Target, a DUF2283 domain-containing protein from Adhaeribacter: MWVKYNPGWLVALLQEQLPDKVDTIEAAKQCTRGVWEKKNYIYFVSIKNPDLPGSEWQFKENLILEDADRGMVVLDILKDGRIGGIQFVSSEE

Starting binder, a nanobody numbered sequentially along its chain: QVQLQESGGGLVQAGGSLRLSCAVSGITSPPRRMYWYRQAPGKQRELVAIITRVESTGYADSAKGRFTISRDNTKNTVYLQMDNLKPEDTAVYYCNARGLLSSYWGQGTQVTVSS

Modelled complex:
């Protein structure tokens, strides 16, 4: 179920720690609706048939960040520059 | 039938080193992310290190500068090199493999650091 999400904390974190990642900062601003998978992962892009031809989910790389409140987080960056999802590493499943 | 098997734990004196291994079987491609966690008696399980499929790494503060995570994709194996071990590193160490929606845990390996 797609729910409203506020990416403000992530935008601020990226601006502080990785200001040169302009495209990623802009992508973070677009993370306003997502689907929670358990308590530790939210995705913002359909995960149907990941990495297969025709899928919106085409994985490119990870960015690993440390947030004072949320601990270590991992961004799944897609080939089209979108943020596919956020892993909250310290959260229990 | 994804399975994770940790090995390499044991008893070591403070200042010593250990290398943990986590062999992953039952998969057709390397896991997207691999983690090492540890749990000391009476404490919550805590992150030690992460390595991604593209070999980006992250470390908890307690591990930085002393521990190194690495992977060998030809063996589907992830390693944790632990140097300058301290008694406070005593814990059961678990590997965790995560796909996009899946999460698999090993059974753990005991690391005991004596003073």
């Amino acid at each position: 179920m797609w729910v409203k999400y506020n990416p403000g904390w992530l935008v601020a974190l990226l601006q502080e720690q990785l200001p040169d990642k302009v495209d990623t900062i802009e992508a973070a601003k677009q993370c306003t609706r997502g689907v929670w998978e358990k308590k530790n992962y939210i995705y913002f892009v359909s995960i149907k048939n990941p990495d297969l031809p025709g899928s919106e989910w085409q994985f490119k790389e990870n960015l690993i960040l440390e947030d004072a409140d949320r601990g270590m987080v991992v961004l799944d960056i897609l080939k089209d520059g979108r943020i596919g999802g956020i892993q909250f590493v310290s959260s229990e499943e | 039938q994804v399975q994770l098997q940790e090995s390499g734990g044991g008893l070591v004196q403070a200042g010593g080193s250990l290398r943990l291994s986590c062999a992953v079987s039952g998969i057709t491609s390397p896991p997207r992310r691999m983690y090492w966690y540890r749990q000391a008696p009476g404490k919550q399980r805590e992150l030690v290190a992460i390595i991604t499929r593209v070999e980006s790494t992250g470390y908890a503060d307690s591990a930085k500068g002393r521990f190194t995570i690495s992977r060998d994709n030809t063996k589907n194996t992830v390693y944790l090199q632990m140097d300058n071990l301290k008694p406070e590193d005593t814990a059961v160490y678990y590997c965790n493999a995560r796909g996009l929606l899946s999460s698999y845990w090993g059974q753990g390996t005991q690391v005991t650091v004596s003073s």

The site combined acidic target residues (Asp51, Asp76, Glu93) with hydrophobic ones (Ile47, Phe59, Met72, Val89). The binder's Arg32, Arg33 and Arg98 met the acids, its Leu100 and Leu101 lay against the target's Ile47, and its CDR2 ran past the target's Asn62. All structures and binding effects described here were computed, not measured. Each mutant was built on and compared with the parent, the best design up to that point.

For the M34R/L101P mutant, expected binding was weaker than the parent's. The binder's Met34 in CDR1 had made no lasting contact, while Leu101 in CDR3 had rested on the target's Glu37 and Ile47. The mutant could not be placed reliably. Proline may have distorted CDR3, or arginine may have unsettled the fold.

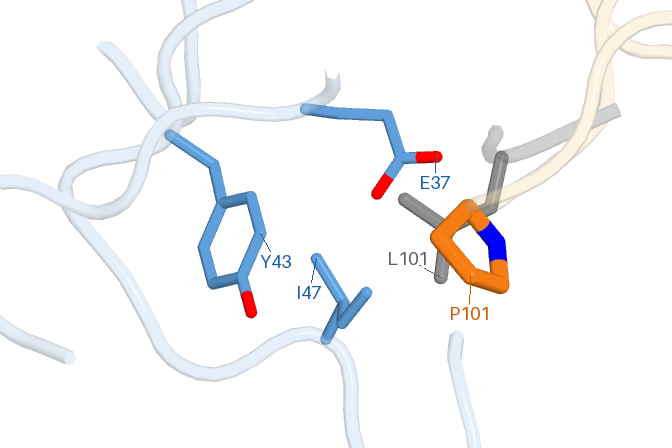
L101P near the target's Glu37, Tyr43 and Ile47, with the old side chain gray, the new one orange and target residues blue. Only one of the repeated predictions is pictured each time, with dashes for its possible hydrogen bonds; some don't hold up in repeat predictions, and the text doesn't count them.

Where R33S and G58Q were made, predicted affinity slipped. Arg33 in CDR1 had formed a salt bridge with the target's Asp76 and a hydrogen bond with its Gln87, and Gly58 in CDR2 had grazed its Ile64 and Met72. No dependable model emerged. Serine lacks arginine's charge and reach, though glutamine could also have been responsible.

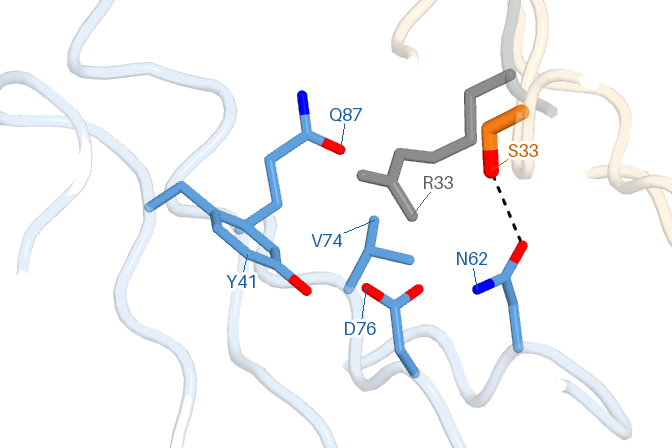
R33S with the target's Asn62, Asp76 and Gln87.

Modelled binding after N96F and S103Q, both in CDR3, remained comparable. Phe96 settled against the target's Glu92, whereas asparagine had only brushed Glu93. The bonds from the binder's Ser103 and Arg98 to the target's Glu93 disappeared, so gains and losses may have cancelled.

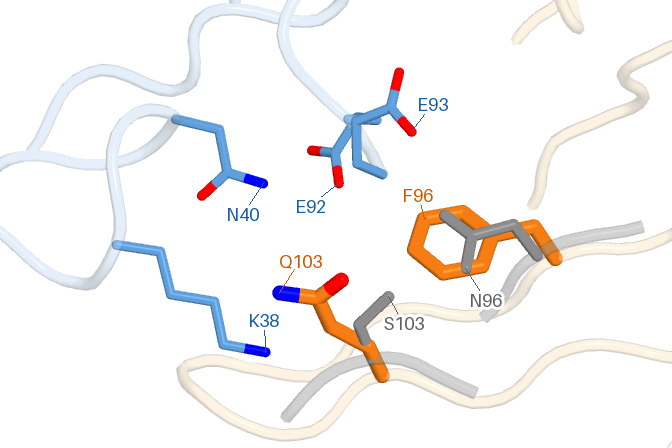
N96F and S103Q beside the target's Glu92 and Glu93.

The complex bearing R53I and S103R was likely no tighter or looser than the parent's. Isoleucine in CDR2 lay against the target's Phe59, which Arg53 had only skimmed. Arg103 exchanged serine's hydrogen bond to the target's Glu93 for simple contact and approached its like-charged Lys38, perhaps offsetting any gain.

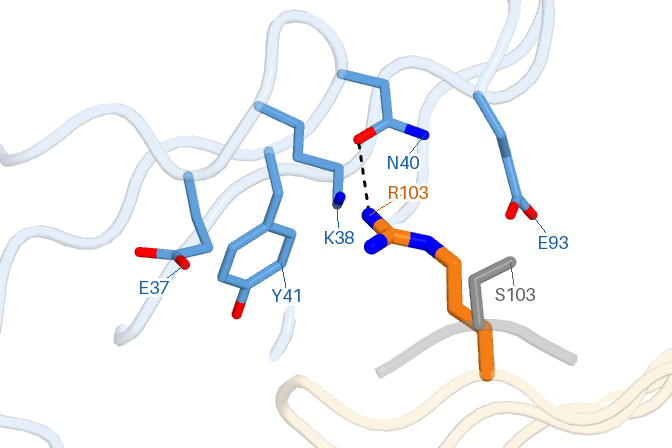
S103R near the target's Lys38 and Glu93.

Following R53K and G58L, the complex showed impaired predicted binding. Both CDR2 positions had made only light contact, and the mutant's placement was uncertain. Lysine kept the charge, so crowding by leucine near the target's Ile64 and Met72 was a plausible, unproven cause.

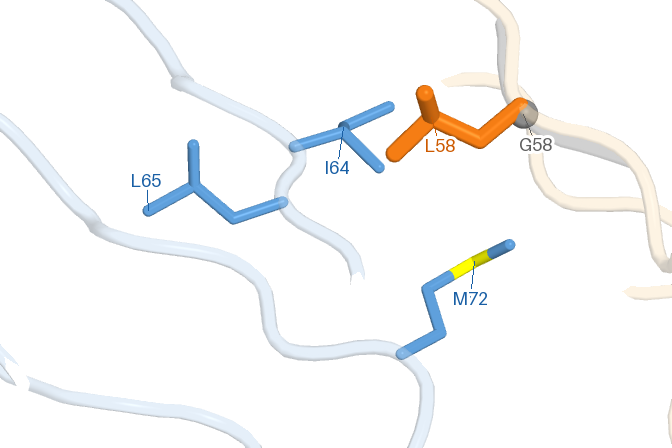
G58L laid onto the parent's pose, beside the target's Ile64 and Met72.

R53Y with T57S kept computed binding steady. Tyr53 leaned on the target's Phe59 and made a backbone hydrogen bond to its Asn62, while Ser57, like threonine, just reached its Ile64. The binder's Lys64 gained a salt bridge to the target's Glu66, but Ser103 and Arg98 in CDR3 lost contacts.

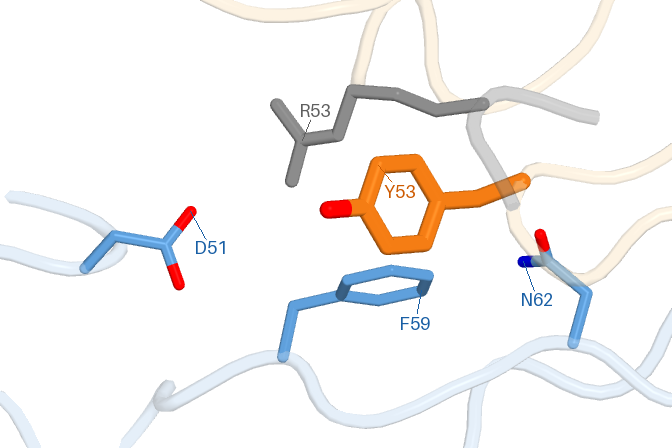
R53Y with the target's Asp51, Phe59 and Asn62.

With G58H and R98G, expected binding fell below the parent's, and no trustworthy pose was found. Glycine removed the CDR3 arginine that had touched the target's Gln87 and paired with its Glu93, while histidine added bulk in CDR2. Either could have been costly.

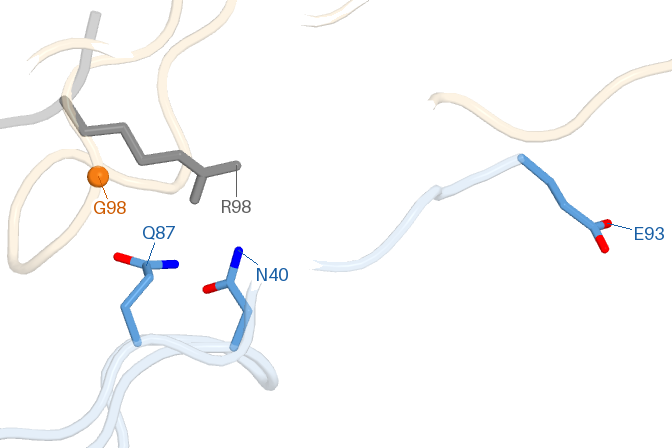
R98G near the target's Asn40, Gln87 and Glu93.

With T52E alone, predicted affinity dropped. Thr52 in CDR2 had nestled against the target's Asn62, and the mutant had no convincing pose. Glutamate was probably too long for that space, or its charge unwelcome on an acidic surface.

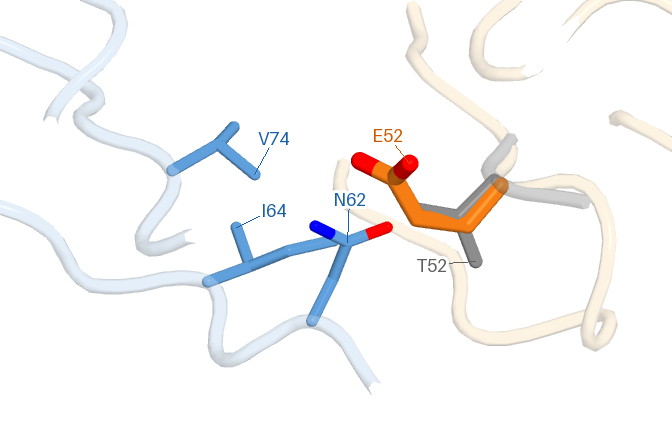
T52E laid onto the parent's pose, near the target's Asn62, Ile64 and Val74.

Modelled binding after Y35L and E55G improved greatly, and this mutant became the parent. Leu35 in CDR1 kept tyrosine's contact with the target's Val89, and position 55 in CDR2 stayed clear of the target. The binder's Arg33 now also lay against the target's Gln87, although the CDR3 bonds to Glu93 were lost. These contacts did not explain so large a gain. A better fit by leucine, a freer loop or less negative charge might each have contributed.

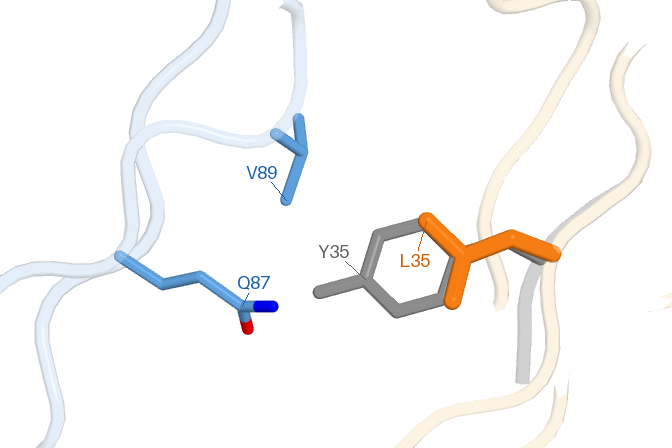
Y35L beside the target's Gln87 and Val89.

The complex bearing S29R was likely about as tight as the parent's. Serine in CDR1 had been out of contact, and arginine only brushed the target's Asp51, without forming a salt bridge.

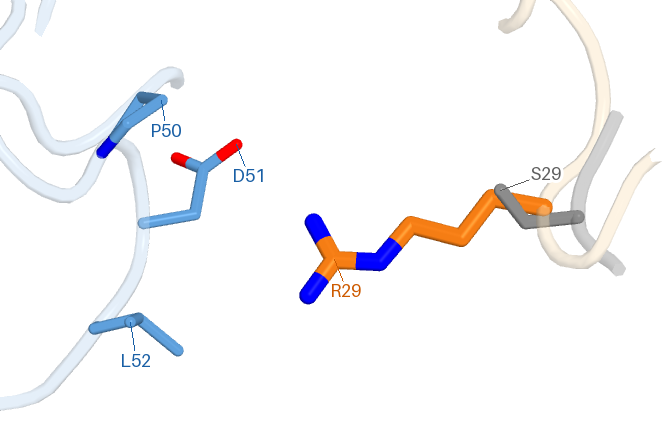
S29R near the target's Pro50, Asp51 and Leu52.

Following R53Q, the complex showed improved predicted binding, and the replacement was kept. Glutamine lay on the target's Phe59, as arginine had in this parent, while the binder's neighbouring Thr52 gained a hydrogen bond to the target's Asn62. The change may have let CDR2 seat more closely.

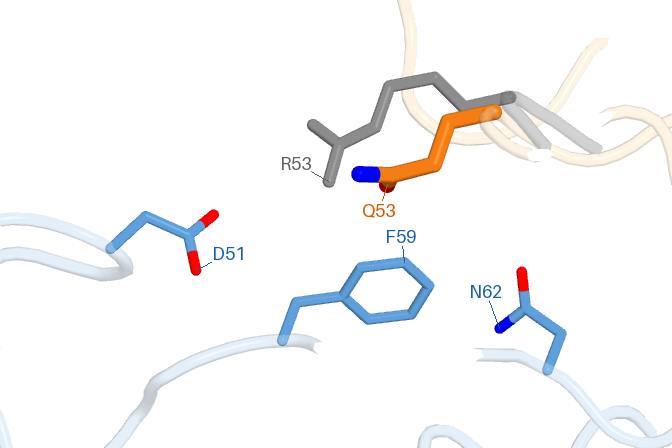
R53Q with the target's Asp51, Phe59 and Asn62.

S29R together with R98G lowered computed binding sharply. Arg29 again grazed the target's Asp51, while Gly98 lost arginine's light contacts with the target's Asn40, Gln87, Phe88, Val89 and Glu92. Since S29R alone had been neutral on the previous parent, R98G was the likelier cause, suggesting that this arginine mattered even without a salt bridge.

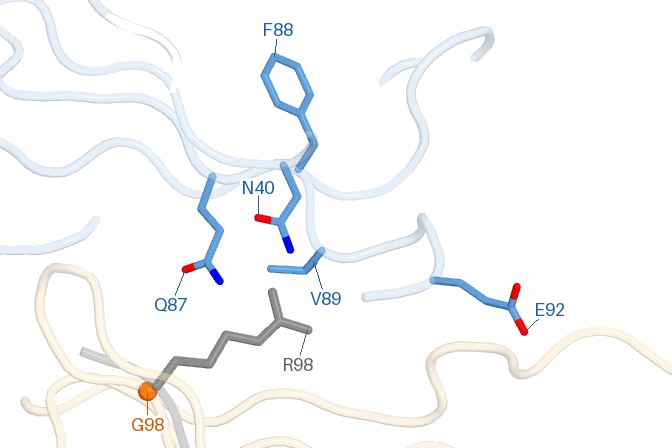
R98G with the target's Asn40, Gln87, Val89 and Glu92.

For the S29R/S56W mutant, expected binding was weaker than the parent's. Arg29 made no lasting contact. Trp56 in CDR2 pressed on the target's Ile64, which serine had skimmed, but the binder's Leu35 left the target's Val89 and its Lys64 lost the salt bridge to Glu66. New hydrogen bonds to the target's Glu92 evidently did not compensate.

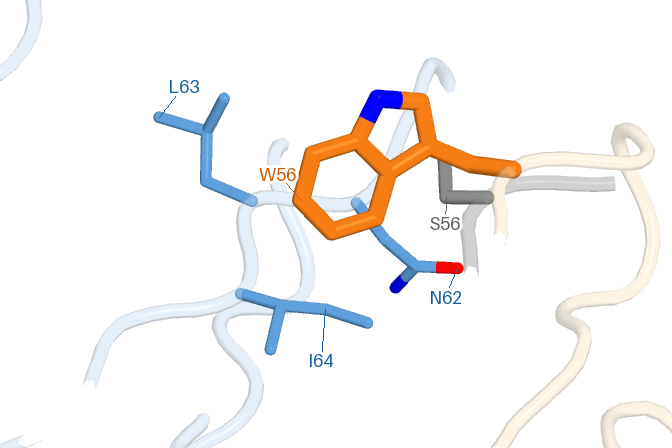
S56W, from the double mutant, beside the target's Asn62, Leu63 and Ile64.

Where S56W was made alone, predicted affinity fell steeply. Tryptophan only grazed the target's Asn62 and lost serine's light touch on Ile64. Both mutants suggested that a large ring fitted poorly here, though the contacts did not explain why this one fared worse.

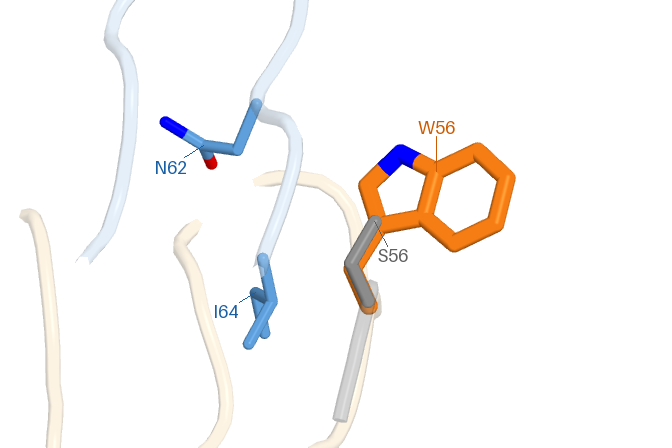
S56W alone, near the target's Asn62 and Ile64.

Modelled binding after G58Y and Y59N in CDR2 deteriorated markedly. Tyr58 lay against the target's Ile64 and Met72, while Asn59 gave up tyrosine's faint contacts with its Glu66 and Met72. The binder's Thr52 lost its hydrogen bond to the target's Asn62, and its Val54 left Phe59, as though the loop had been pushed aside. Every mutant that replaced Gly58 had fared worse, though each carried a second replacement.

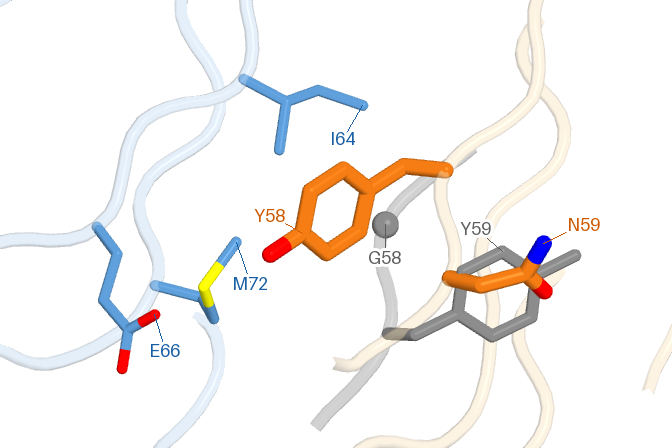
G58Y and Y59N with the target's Ile64, Glu66 and Met72.

The complex bearing V54D was likely tighter than the parent's, and this mutant became the new parent. Valine in CDR2 had rested only on the target's Phe59. Aspartate also reached its Glu61 and Asn62 and hydrogen-bonded with Asn62, including to its backbone. The binder's Gln53 gained a backbone bond to the same residue, and its Ser56 closed on the target's Ile64. Fastening the loop to this strand probably outweighed the added negative charge and the loss of the binder's Lys64 salt bridge.

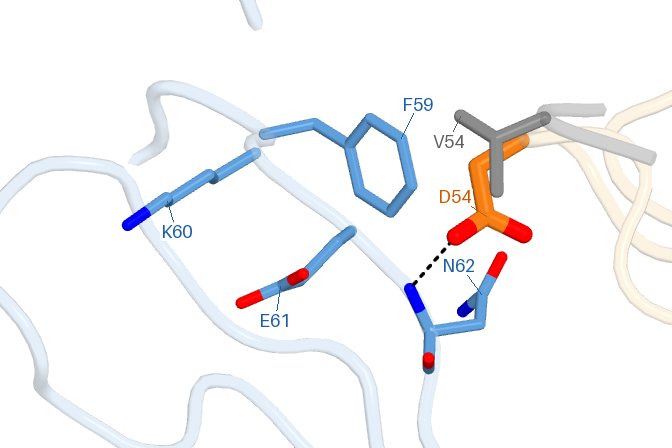
V54D against the target's Phe59, Glu61 and Asn62.

Following T57L, the complex showed unchanged predicted binding, and the parent was retained. Leucine in CDR2 only skimmed the target's Ile64, as threonine had, and the binder's framework Arg45 eased off the target's Glu92.

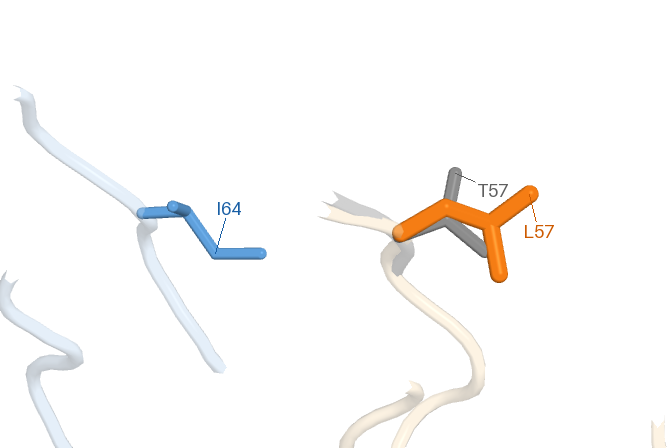
T57L near the target's Ile64.

The best design carried Y35L, R53Q, V54D and E55G, and was predicted to bind far better than the starting binder: QVQLQESGGGLVQAGGSLRLSCAVSGITSPPRRMLWYRQAPGKQRELVAIITQDGSTGYADSAKGRFTISRDNTKNTVYLQMDNLKPEDTAVYYCNARGLLSSYWGQGTQVTVSS

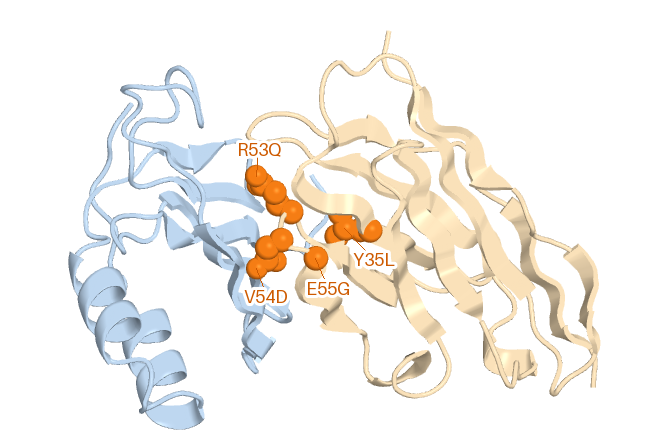
The final complex, with the target pale blue, the binder pale orange and side chains that differ from the start as orange spheres.

The predictions favored a binder with arginines at 32 and 33 facing the target's Asp76, and compact polar residues in CDR2 (Thr52, Gln53, Asp54) hydrogen-bonding with the target's Asn62. Leucines at 100 and 101 covered the patch around the target's Ile47, Leu35 and Tyr37 met its Val89, Leu47 met its Met72, and Arg45 paired with its Glu92. The largest gain came from Leu35 and Gly55 together, while binder positions 29 and 57 tolerated the changes tried. The predictions argued against glutamate at 52 and tryptophan at 56 and, less directly, against losing Arg98 or enlarging Gly58. Losing Arg33 or putting proline at 101 was also suspect, though neither was tested alone.